Side-chain substitutions in an antibody Fv against a Listeria fibronectin type III domain

The target was a fibronectin type III domain-containing protein from Listeria, possibly a single domain of it: MATTTTKVYDIKFNGNIVTTYQKSGSYKIDNLAPDTNYQIQVRTRTKTVDDTEPANPKITFSGVSEWTAPINVKTQESAVALA

The starting binder was an antibody Fv: VH: QVQLVQSGAEVKKPGSSVKVSCKASGGTSNFAANGWVRQAPGQGLEWVGSVNSIFGIANYARKFQGRVTITADKSSNIAYMELTSLRFEDTAVYYCARPDDDNSLYFFGFSGSESDVWGQGTTVTVSS VL: QSALTQPPSASGSPGQSVTISCTGTYNDIGGIDDVSWYQQHAGKVPKLMIFEDSKRPSGVPDRFSGSKSGNTASLTVSGLQAEDEADYYCSSEGNDDNEDVFGGGTKLTVL

Structure prediction before any mutation:
Amino acid sequence: MATTTTKVYDIKFNGNIVTTYQKSGSYKIDNLAPDTNYQIQVRTRTKTVDDTEPANPKITFSGVSEWTAPINVKTQESAVALA
Amino acid sequence: QVQLVQSGAEVKKPGSSVKVSCKASGGTSNFAANGWVRQAPGQGLEWVGSVNSIFGIANYARKFQGRVTITADKSSNIAYMELTSLRFEDTAVYYCARPDDDNSLYFFGFSGSESDVWGQGTTVTVSS
Amino acid sequence: QSALTQPPSASGSPGQSVTISCTGTYNDIGGIDDVSWYQQHAGKVPKLMIFEDSKRPSGVPDRFSGSKSGNTASLTVSGLQAEDEADYYCSSEGNDDNEDVFGGGTKLTVL
């Protein structure tokens, strides 16, 4: 059996989809303001790779989940302001 | 400025389980992936897996799939790694690590972080 | 089971430059990606020296440089100093989704 499955992700940031079909790895969103709330949501999709014929692998996506409820995340206050 | 403090050394028998904790204090955002890396005596670094502290999304190295569970409790800032069905070759120092970057949200993975903070390591010895 | 190959050892004299290679072994789709380099002195925890192929964290001297070409990443340590004697590990996102990998490590000796 030469079928494998993994998860890939769609991400919303403040209500806007910022990436879709995102593999794992070092996905990040840079340049956030300190002491600021942001809303994040994620949903998953199942990626299936069938490489029974290695020269002609078959890739399909299925099982898209509902979006999570928004999670509020807050960046840390500036260290200067706390001193 | 983030500091990671891990639970103490463990001596375990083959076939049992171990759960190592990693508590973050000070510093920055809790949105980073908490990564787990091990090092057997005299050997190199080996990635075990990671978890995103926001959503609890975990990823594991294939060789540990089915035996490892990595979780994070964002309310307490503690991440955990549990390894089951222990074998002699699981004897290693287990490290947790995470990014220390105030202005970024990290969603997945361990590598590619601008600034890593590492725990002191937890020695797990599997001995009969 | 490492998908990243490093030479087991490297050496140089003080003031010289040494380059350590890191090559992916399962290179049929995208090669290595988001390469990091870690320094580990004996008995110490690893320290990040390079991230995102070539970027240096704050506090890492600019004599440490990283590059990537194709499926091979390189760490170059110029102006070699005695304290650079350590083990060096590369890491990358593997070919399969959701898996990071480390190289086998390179022991750098300063002669």
């Amino acid at each position: 059996m030469a079928t494998t499955t993994t998860k890939v992700y769609d991400i919303k940031f403040n209500g806007n989809i910022v990436t879709t079909y995102q593999k794992s790895g070092s996905y990040k969103i840079d340049n956030l303001a300190p002491d600021t709330n942001y809303q994040i949501q994620v949903r998953t999709r199942t990626k299936t790779v069938d490489d029974t014929e290695p020269a002609n692998p078959k890739i399909t996506f299925s099982g898209v989940s509902e979006w999570t409820a928004p999670i509020n995340v807050k960046t840390q206050e500036s260290a200067v302001a706390l001193a | 400025q983030v500091q990671l403090v891990q639970s103490g050394a463990e001596v375990k028998k083959p076939g049992s389980s171990v759960k190592v904790s990693c508590k973050a204090s000070g510093g920055t955002s809790n949105f980073a992936a908490n990564g787990w890396v091990r090092q057997a005596p005299g050997q190199g670094l080996e990635w075990v897996g990671s978890v995103n502290s926001i959503f609890g999304i975990a990823n594991y190295a294939r060789k540990f799939q089915g035996r490892v569970t990595i979780t994070a409790d964002k309310s307490s800032n503690i991440a955990y790694m549990e390894l089951t069905s222990l074998r002699f070759e699981d004897t290693a120092v287990y490290y947790c690590a995470r990014p220390d970057d105030d202005n970024s949200l990290y969603f997945f993975g361990f590598s590619g972080s601008e600034s890593d903070v590492w725990g002191q390591g937890t020695t797990v010895t599997v001995s009969s | 089971q490492s998908a990243l190959t490093q030479p087991p050892s490297a050496s140089g004299s003080p003031g010289q430059s040494v380059t350590i290679s890191c090559t992916g072994t399962y290179n049929d789709i995208g090669g290595i990606d988001d390469v990091s380099w870690y320094q580990q002195h004996a008995g110490k925890v690893p320290k990040l020296m390079i991230f995102e192929d070539s970027k240096r964290p704050s506090g890492v001297p600019d004599r440490f440089s990283g590059s990537k070409s194709g499926n091979t990443a390189s760490l170059t340590v110029s102006g070699l100093q005695a304290e650079d004697e350590a083990d060096y590990y590369c890491s990358s996102e593997g070919n399969d989704d959701n898996e990071d990998v480390f190289g086998g490590g390179t022991k750098l000796t300063v002669l």

The site centred on the target's loop from Gln22 to Pro34 and the neighbouring strands. Heavy-chain CDR-H3 ran alongside that loop, pairing backbone to backbone, with Leu105 and Phe107 against hydrophobic target residues including Ile11, Leu32 and Ile40. Heavy-chain Phe55 lay over the target's Ile40, Val42 and Ile71, while acidic light-chain residues met its Lys28 and Lys47. Residues are numbered sequentially along each chain, not by an antibody scheme. All the complexes were modelled, and every binding outcome is a prediction drawn from them, not a measurement.

Trial 1 put isoleucine in place of heavy-chain Leu105 and glycine in place of heavy-chain Ser111, and the modelled interface improved. Isoleucine kept the backbone hydrogen bond to the target's Ile29 and the packing against Leu32, Ile40 and Val73, but left Phe13. Glycine gave up a marginal contact with the target's Ser26. These contacts offered no clear explanation, and neither substitution could be credited alone. Both were carried forward.

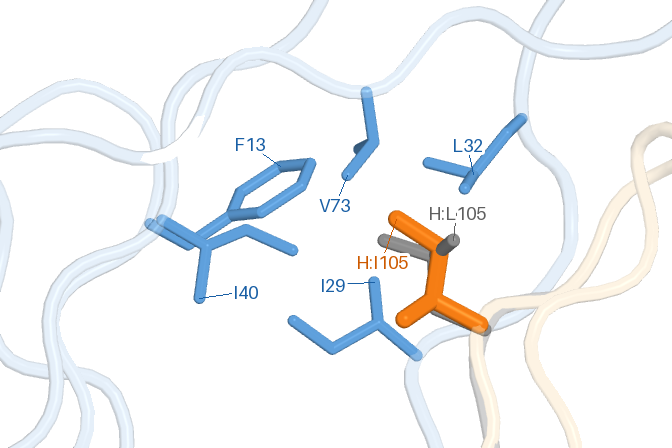
Isoleucine (orange) in place of heavy-chain Leu105 (gray), with the target's Phe13, Ile29, Leu32, Ile40 and Val73 in blue. Only one of the repeated predictions is pictured each time, with dashes for its possible hydrogen bonds; the description keeps to bonds found in a majority of the models.

In trial 2, aspartate in place of light-chain Glu93 left the prediction essentially unchanged. Glutamate had only grazed the target's Lys23, Ser24 and Gly25, and the shorter acid similarly grazed Gly25 and Ser26. With apparently little at stake for either, the best design so far stood.

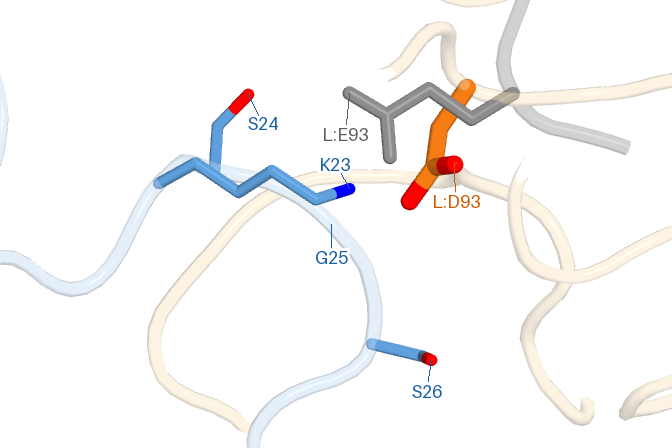
Aspartate in place of light-chain Glu93, with target residues Lys23 to Ser26.

Lysine in place of heavy-chain Asp102, in trial 3, was computed to be favorable and was kept. Both side chains rested against the target's Gln76, so the contacts did not explain the gain. Reversing the charge may have suited a neighbourhood containing the target's Asp30 and Glu77, although no salt bridge appeared.

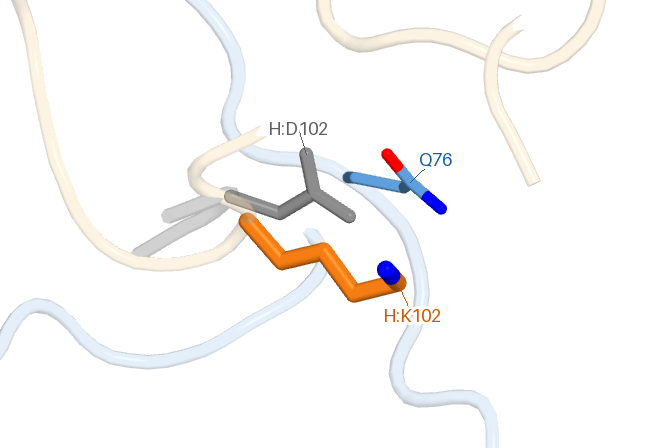
Lysine in place of heavy-chain Asp102, with the target's Gln76.

Trial 4, with histidine in place of heavy-chain Ala58, came out about level and was not adopted. Neither residue touched the target consistently. Elsewhere, light-chain Asp34 gained a hydrogen bond to the target's Ser26, while heavy-chain Phe107 lost its backbone bond to Tyr27 and heavy-chain Glu114 its salt bridge to Lys28.

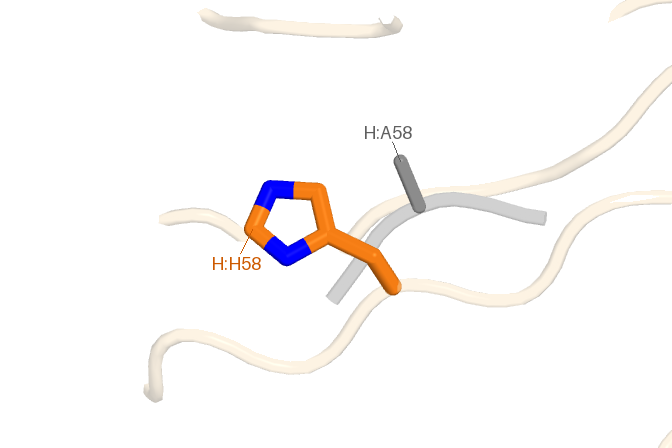
Histidine in place of heavy-chain Ala58, with no target residue close enough to draw.

With alanine in place of heavy-chain Phe55 in trial 5, the modelled interface deteriorated. The ring had covered the target's Ile40, Val42 and Ile71, whereas the methyl group hardly reached Val42. Uncovering this hydrophobic strand surface was the likely cost, and phenylalanine stayed.

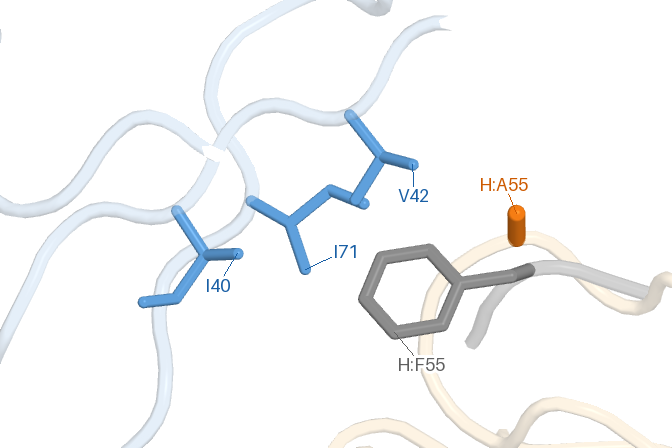
Alanine in place of heavy-chain Phe55, with the target's Ile40, Val42 and Ile71.

Trial 6 combined three heavy-chain substitutions, glutamine in place of Lys102, arginine in place of Ser104 and glutamine in place of Ile105, and came out far behind in the prediction. The original residues had, respectively, touched the target's Gln76, hydrogen-bonded to Asp30 and nestled against Leu32, Tyr38 and Val73. The variant could not be placed reliably on the target. A polar amide on that hydrophobic patch was a plausible liability, but the three effects could not be separated.

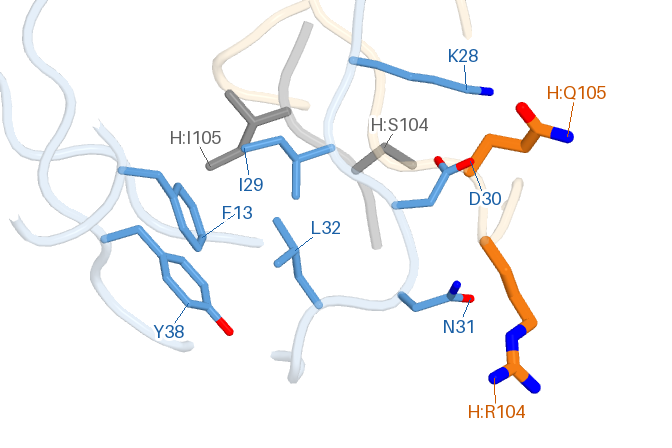
Glutamine in place of heavy-chain Ile105 and arginine in place of Ser104, laid onto the earlier design's pose, with the target's Phe13, Lys28 to Leu32 and Tyr38.

In trial 7, the heavy chain received methionine in place of Ile57, threonine in place of Asp101 and tyrosine in place of Phe108, a set strongly disfavored by the calculation. Methionine kept the target's Tyr9 and added Thr44, and threonine removed a like-charge approach to Asp30. Phe108, however, had lain against the target's Tyr9, Gln22, Ser24, Gly25 and Tyr27, and tyrosine only brushed Ser24 and Gly25. That lost packing seemed the likeliest cause, though it was not tested separately.

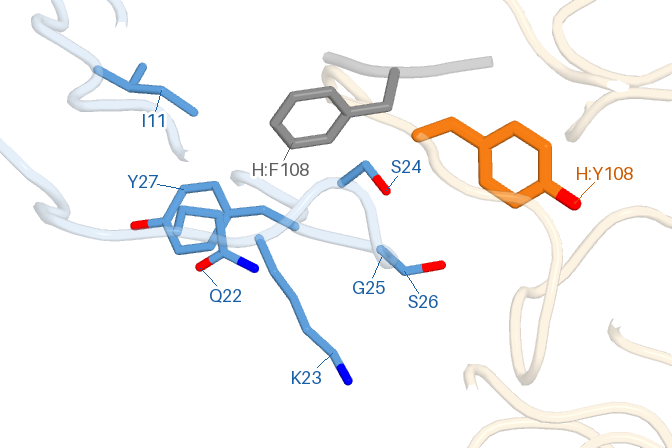
Tyrosine in place of heavy-chain Phe108, with the target's Ile11 and Gln22 to Tyr27.

Valine in place of heavy-chain Ile105, in trial 8, was computed to be highly unfavorable. It retained the backbone bond to the target's Ile29 and the contact with Leu32, but touched Ile40 instead of Tyr38 and Val73. Heavy-chain Lys102 also came away from the target's Gln76. Valine is one carbon smaller than isoleucine or leucine, which suggested that this position needed reach as well as hydrophobicity.

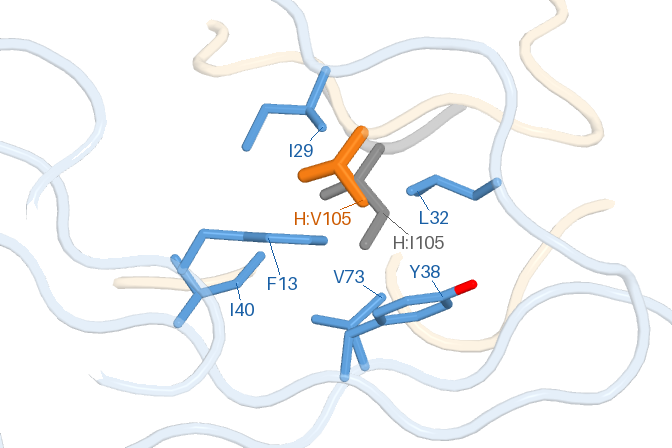
Valine in place of heavy-chain Ile105, with the target's Phe13, Ile29, Leu32, Tyr38, Ile40 and Val73.

Trial 9 tried glutamate in place of heavy-chain Ile105, and the modelled interface deteriorated sharply. No dependable binding arrangement emerged, so there were no new contacts to inspect. A carboxylate is costly to strip of water, and the target's Leu32, Tyr38 and Val73 probably offered little in return. Isoleucine remained.

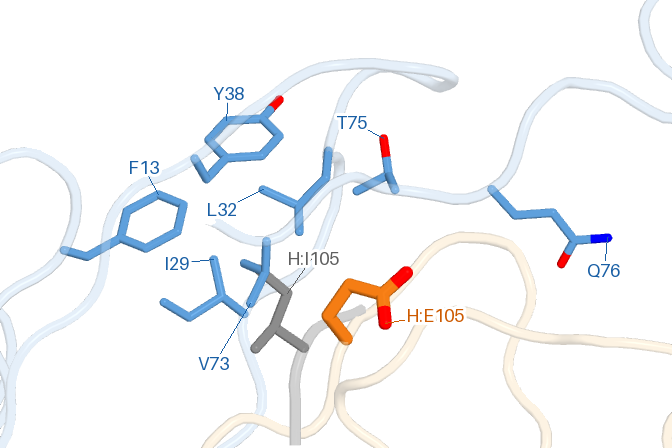
Glutamate in place of heavy-chain Ile105, with target residues including Phe13, Leu32, Tyr38 and Val73.

Tyrosine in place of heavy-chain Phe55 came out behind in the prediction for trial 10. The ring still met the target's Val42 but no longer Ile40 or Ile71, and a new salt bridge from light-chain Glu93 to the target's Lys23 did not compensate. The hydroxyl presumably fitted this nonpolar surface poorly, leaving it partly uncovered, as alanine had.

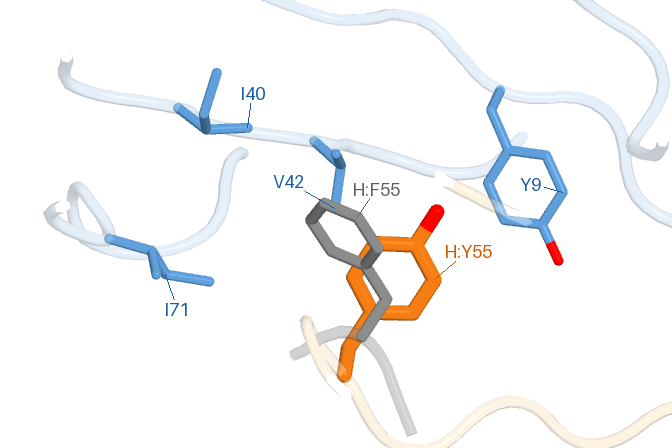
Tyrosine in place of heavy-chain Phe55, with the target's Tyr9, Ile40, Val42 and Ile71.

In trial 11, the calculation heavily disfavored tryptophan in place of heavy-chain Phe107. The indole preserved contact with the target's Ile11 and Tyr27, including the backbone bond to Tyr27, but lost Lys28, Ile29 and Ile40. Next door, heavy-chain Phe108 left the target's Gly25 and Tyr27. The larger ring apparently could not settle where phenylalanine had.

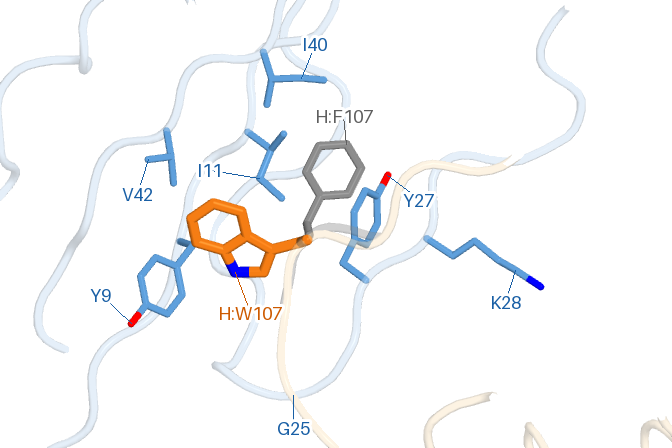
Tryptophan in place of heavy-chain Phe107, with target residues including Ile11, Tyr27, Lys28 and Ile40.

Trial 12 paired asparagine in place of heavy-chain Lys102 with glutamine in place of light-chain Asp96, and was computed to be unfavorable. Lysine's packing against the target's Gln76 gave way to glancing contacts with Thr75, Gln76 and Ser78. Glutamine settled against the target's Thr4, where aspartate had only skimmed Thr6. Losing lysine's length and charge would be consistent with trial 3, but either substitution could have contributed.

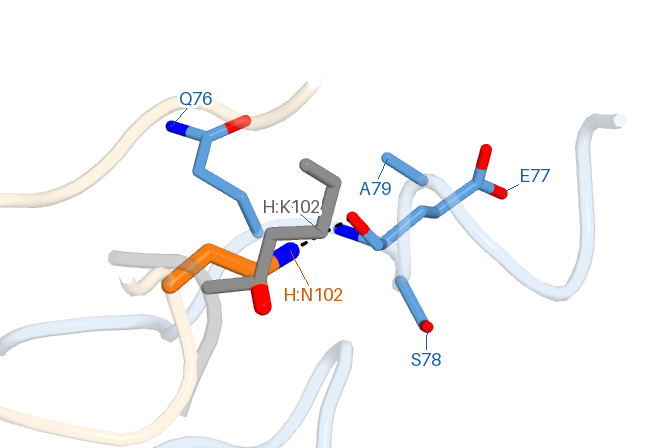
Asparagine in place of heavy-chain Lys102, with target residues Gln76 to Ala79.

With arginine in place of light-chain Asp100, trial 13 came out ahead in the prediction and became the best design so far. Aspartate had made no lasting contact, whereas the longer arginine hydrogen-bonded to the target's Ser26, as light-chain Asp34 now did too. Salt bridges to the target's Lys23 and Lys28 were lost elsewhere, as was the backbone bond from heavy-chain Phe107 to Tyr27. Reaching Ser26 may have helped, as may placing a positive charge in the very acidic CDR-L3.

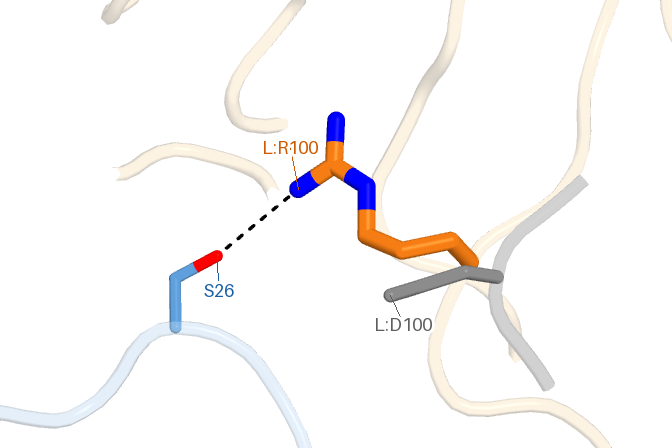
Arginine in place of light-chain Asp100, with the target's Ser26 and the old binder laid onto the new pose.

Trial 14 brought together histidine in place of heavy-chain Ala58, phenylalanine in place of heavy-chain Tyr106 and aspartate in place of light-chain Glu93, and the calculation favored the result. Position 58 stayed on the fringe of the target's Tyr9, and the ring at 106 still leaned on Lys28 without its hydroxyl. Glu93 had by now formed a salt bridge with the target's Lys23, which aspartate traded for hydrogen bonds to the backbone and side chain of Ser26. Histidine and aspartate had each been neutral in earlier backgrounds, and phenylalanine was not tried alone, so the source of the gain remained uncertain. All three were kept.

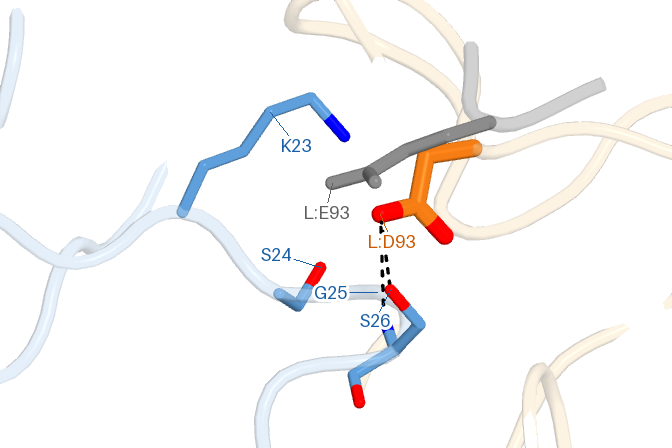
Aspartate in place of light-chain Glu93, with target residues Lys23 to Ser26.

Trial 15 put tryptophan in place of heavy-chain Phe107 in this newer background, and it fell far behind in the prediction. This time it held the target's Ile40, reached Val42 and restored the backbone bond to Tyr27, but again lost Lys28 and Ile29. Light-chain packing against the target's Ser24 and Ser26 also loosened, suggesting that the extra bulk disturbed the fit along the loop.

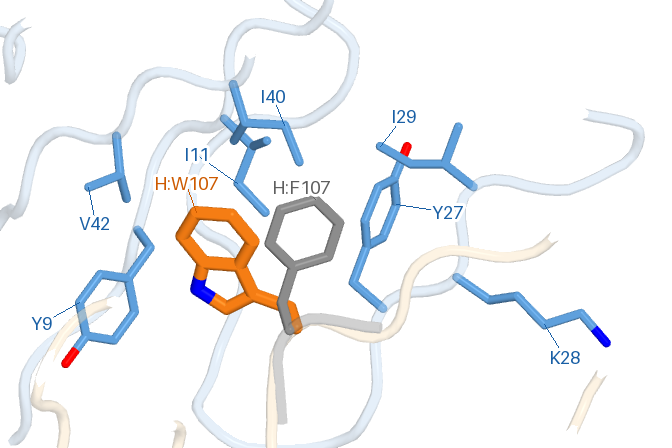
Tryptophan in place of heavy-chain Phe107, with target residues including Ile11, Tyr27 to Ile29, Ile40 and Val42.

In trial 16, tyrosine in place of heavy-chain Phe107, together with serine in place of light-chain Asp96, was computed to be very unfavorable. The modelling settled on no trustworthy complex. Phe107 had sat among the target's Ile11, Ile29 and Ile40, an awkward setting for a hydroxyl, and Asp96 had by then formed a salt bridge with Lys47 that serine could not make. Either substitution, or both, could have been responsible.

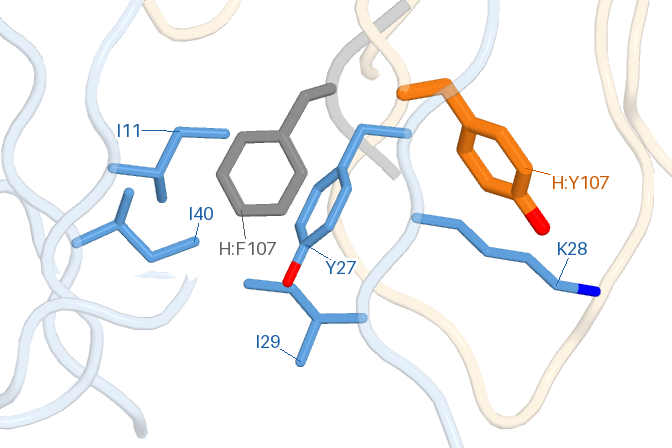
Tyrosine in place of heavy-chain Phe107, with the target's Ile11, Tyr27 to Ile29 and Ile40.

Trial 17 placed asparagine at heavy-chain Phe31 and glutamate at light-chain Asp93, and the modelled interface deteriorated. Neither residue at 31 made steady target contact. Glutamate kept the hydrogen bonds to the target's Ser26 but lost the packing against it, and heavy-chain hydrogen bonds to the target's Gln76 and Lys28 disappeared elsewhere. The loss may have been indirect and could not be assigned to one substitution.

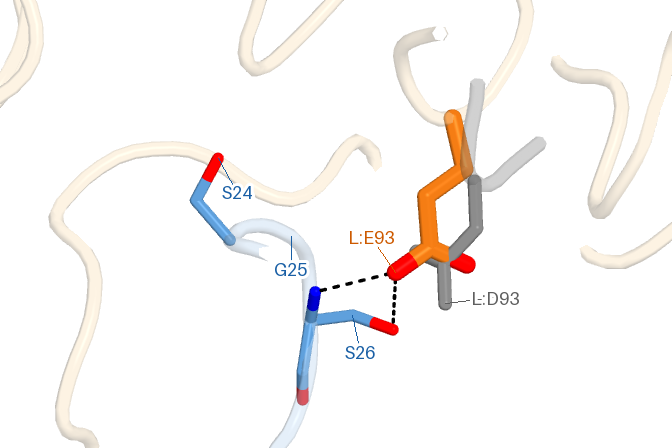
Glutamate in place of light-chain Asp93, with target residues Ser24 to Ser26.

Serine in place of heavy-chain Thr28, in trial 18, made no appreciable difference to the prediction and was not retained. A faint contact with the target's Gln76 became a faint one with Glu77, so the methyl group probably mattered little at this edge.

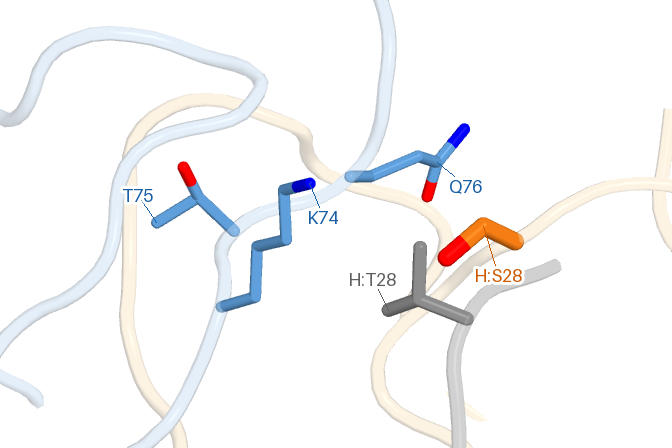
Serine in place of heavy-chain Thr28, with target residues Lys74 to Gln76.

The best design overall came from trial 14. It carried heavy-chain His58, Lys102, Ile105, Phe106 and Gly111 with light-chain Asp93 and Arg100, and was far ahead of the start in the prediction, with a confidently modelled interface.

Its sequence was: VH: QVQLVQSGAEVKKPGSSVKVSCKASGGTSNFAANGWVRQAPGQGLEWVGSVNSIFGIHNYARKFQGRVTITADKSSNIAYMELTSLRFEDTAVYYCARPDDKNSIFFFGFGGSESDVWGQGTTVTVSS VL: QSALTQPPSASGSPGQSVTISCTGTYNDIGGIDDVSWYQQHAGKVPKLMIFEDSKRPSGVPDRFSGSKSGNTASLTVSGLQAEDEADYYCSSDGNDDNERVFGGGTKLTVL

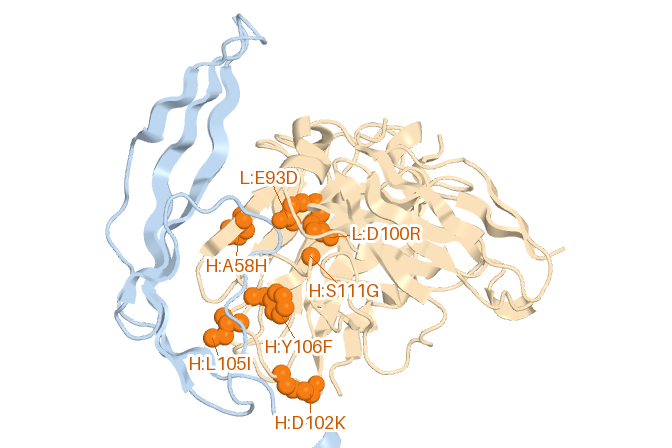
The whole final complex, with the target pale blue, the binder pale orange and side chains that differ from the start as orange spheres.

Against this target, the predictions favored a CDR-H3 paired with the backbone around the target's Ile29 to Leu32, supported by closely fitting hydrophobic side chains. Heavy-chain 105 called for an aliphatic residue of isoleucine's size against the target's Leu32, Tyr38, Ile40 and Val73. Phenylalanine was preferred at heavy-chain 107, among the target's Ile11, Ile29 and Ile40, and at heavy-chain 55, over Ile40, Val42 and Ile71. The same probably held at heavy-chain 108, beside the target's Tyr9 and Tyr27.

Around that core, the calculation favored lysine over aspartate at heavy-chain 102, near the target's Gln76 and Glu77, and arginine over aspartate at light-chain 100, although the arginine's bond to Ser26 was not evident in the final model. That model had light-chain Asp34 and Asp93 hydrogen-bonded to the target's Ser26, and light-chain Glu52 and Asp96 paired with its Lys28 and Lys47. On these predictions, the things to avoid were a smaller or charged residue at heavy-chain 105, tryptophan at 107, and alanine or tyrosine at 55. Tyrosine at heavy-chain 107 or 108 was also suspect, though tried only alongside other substitutions.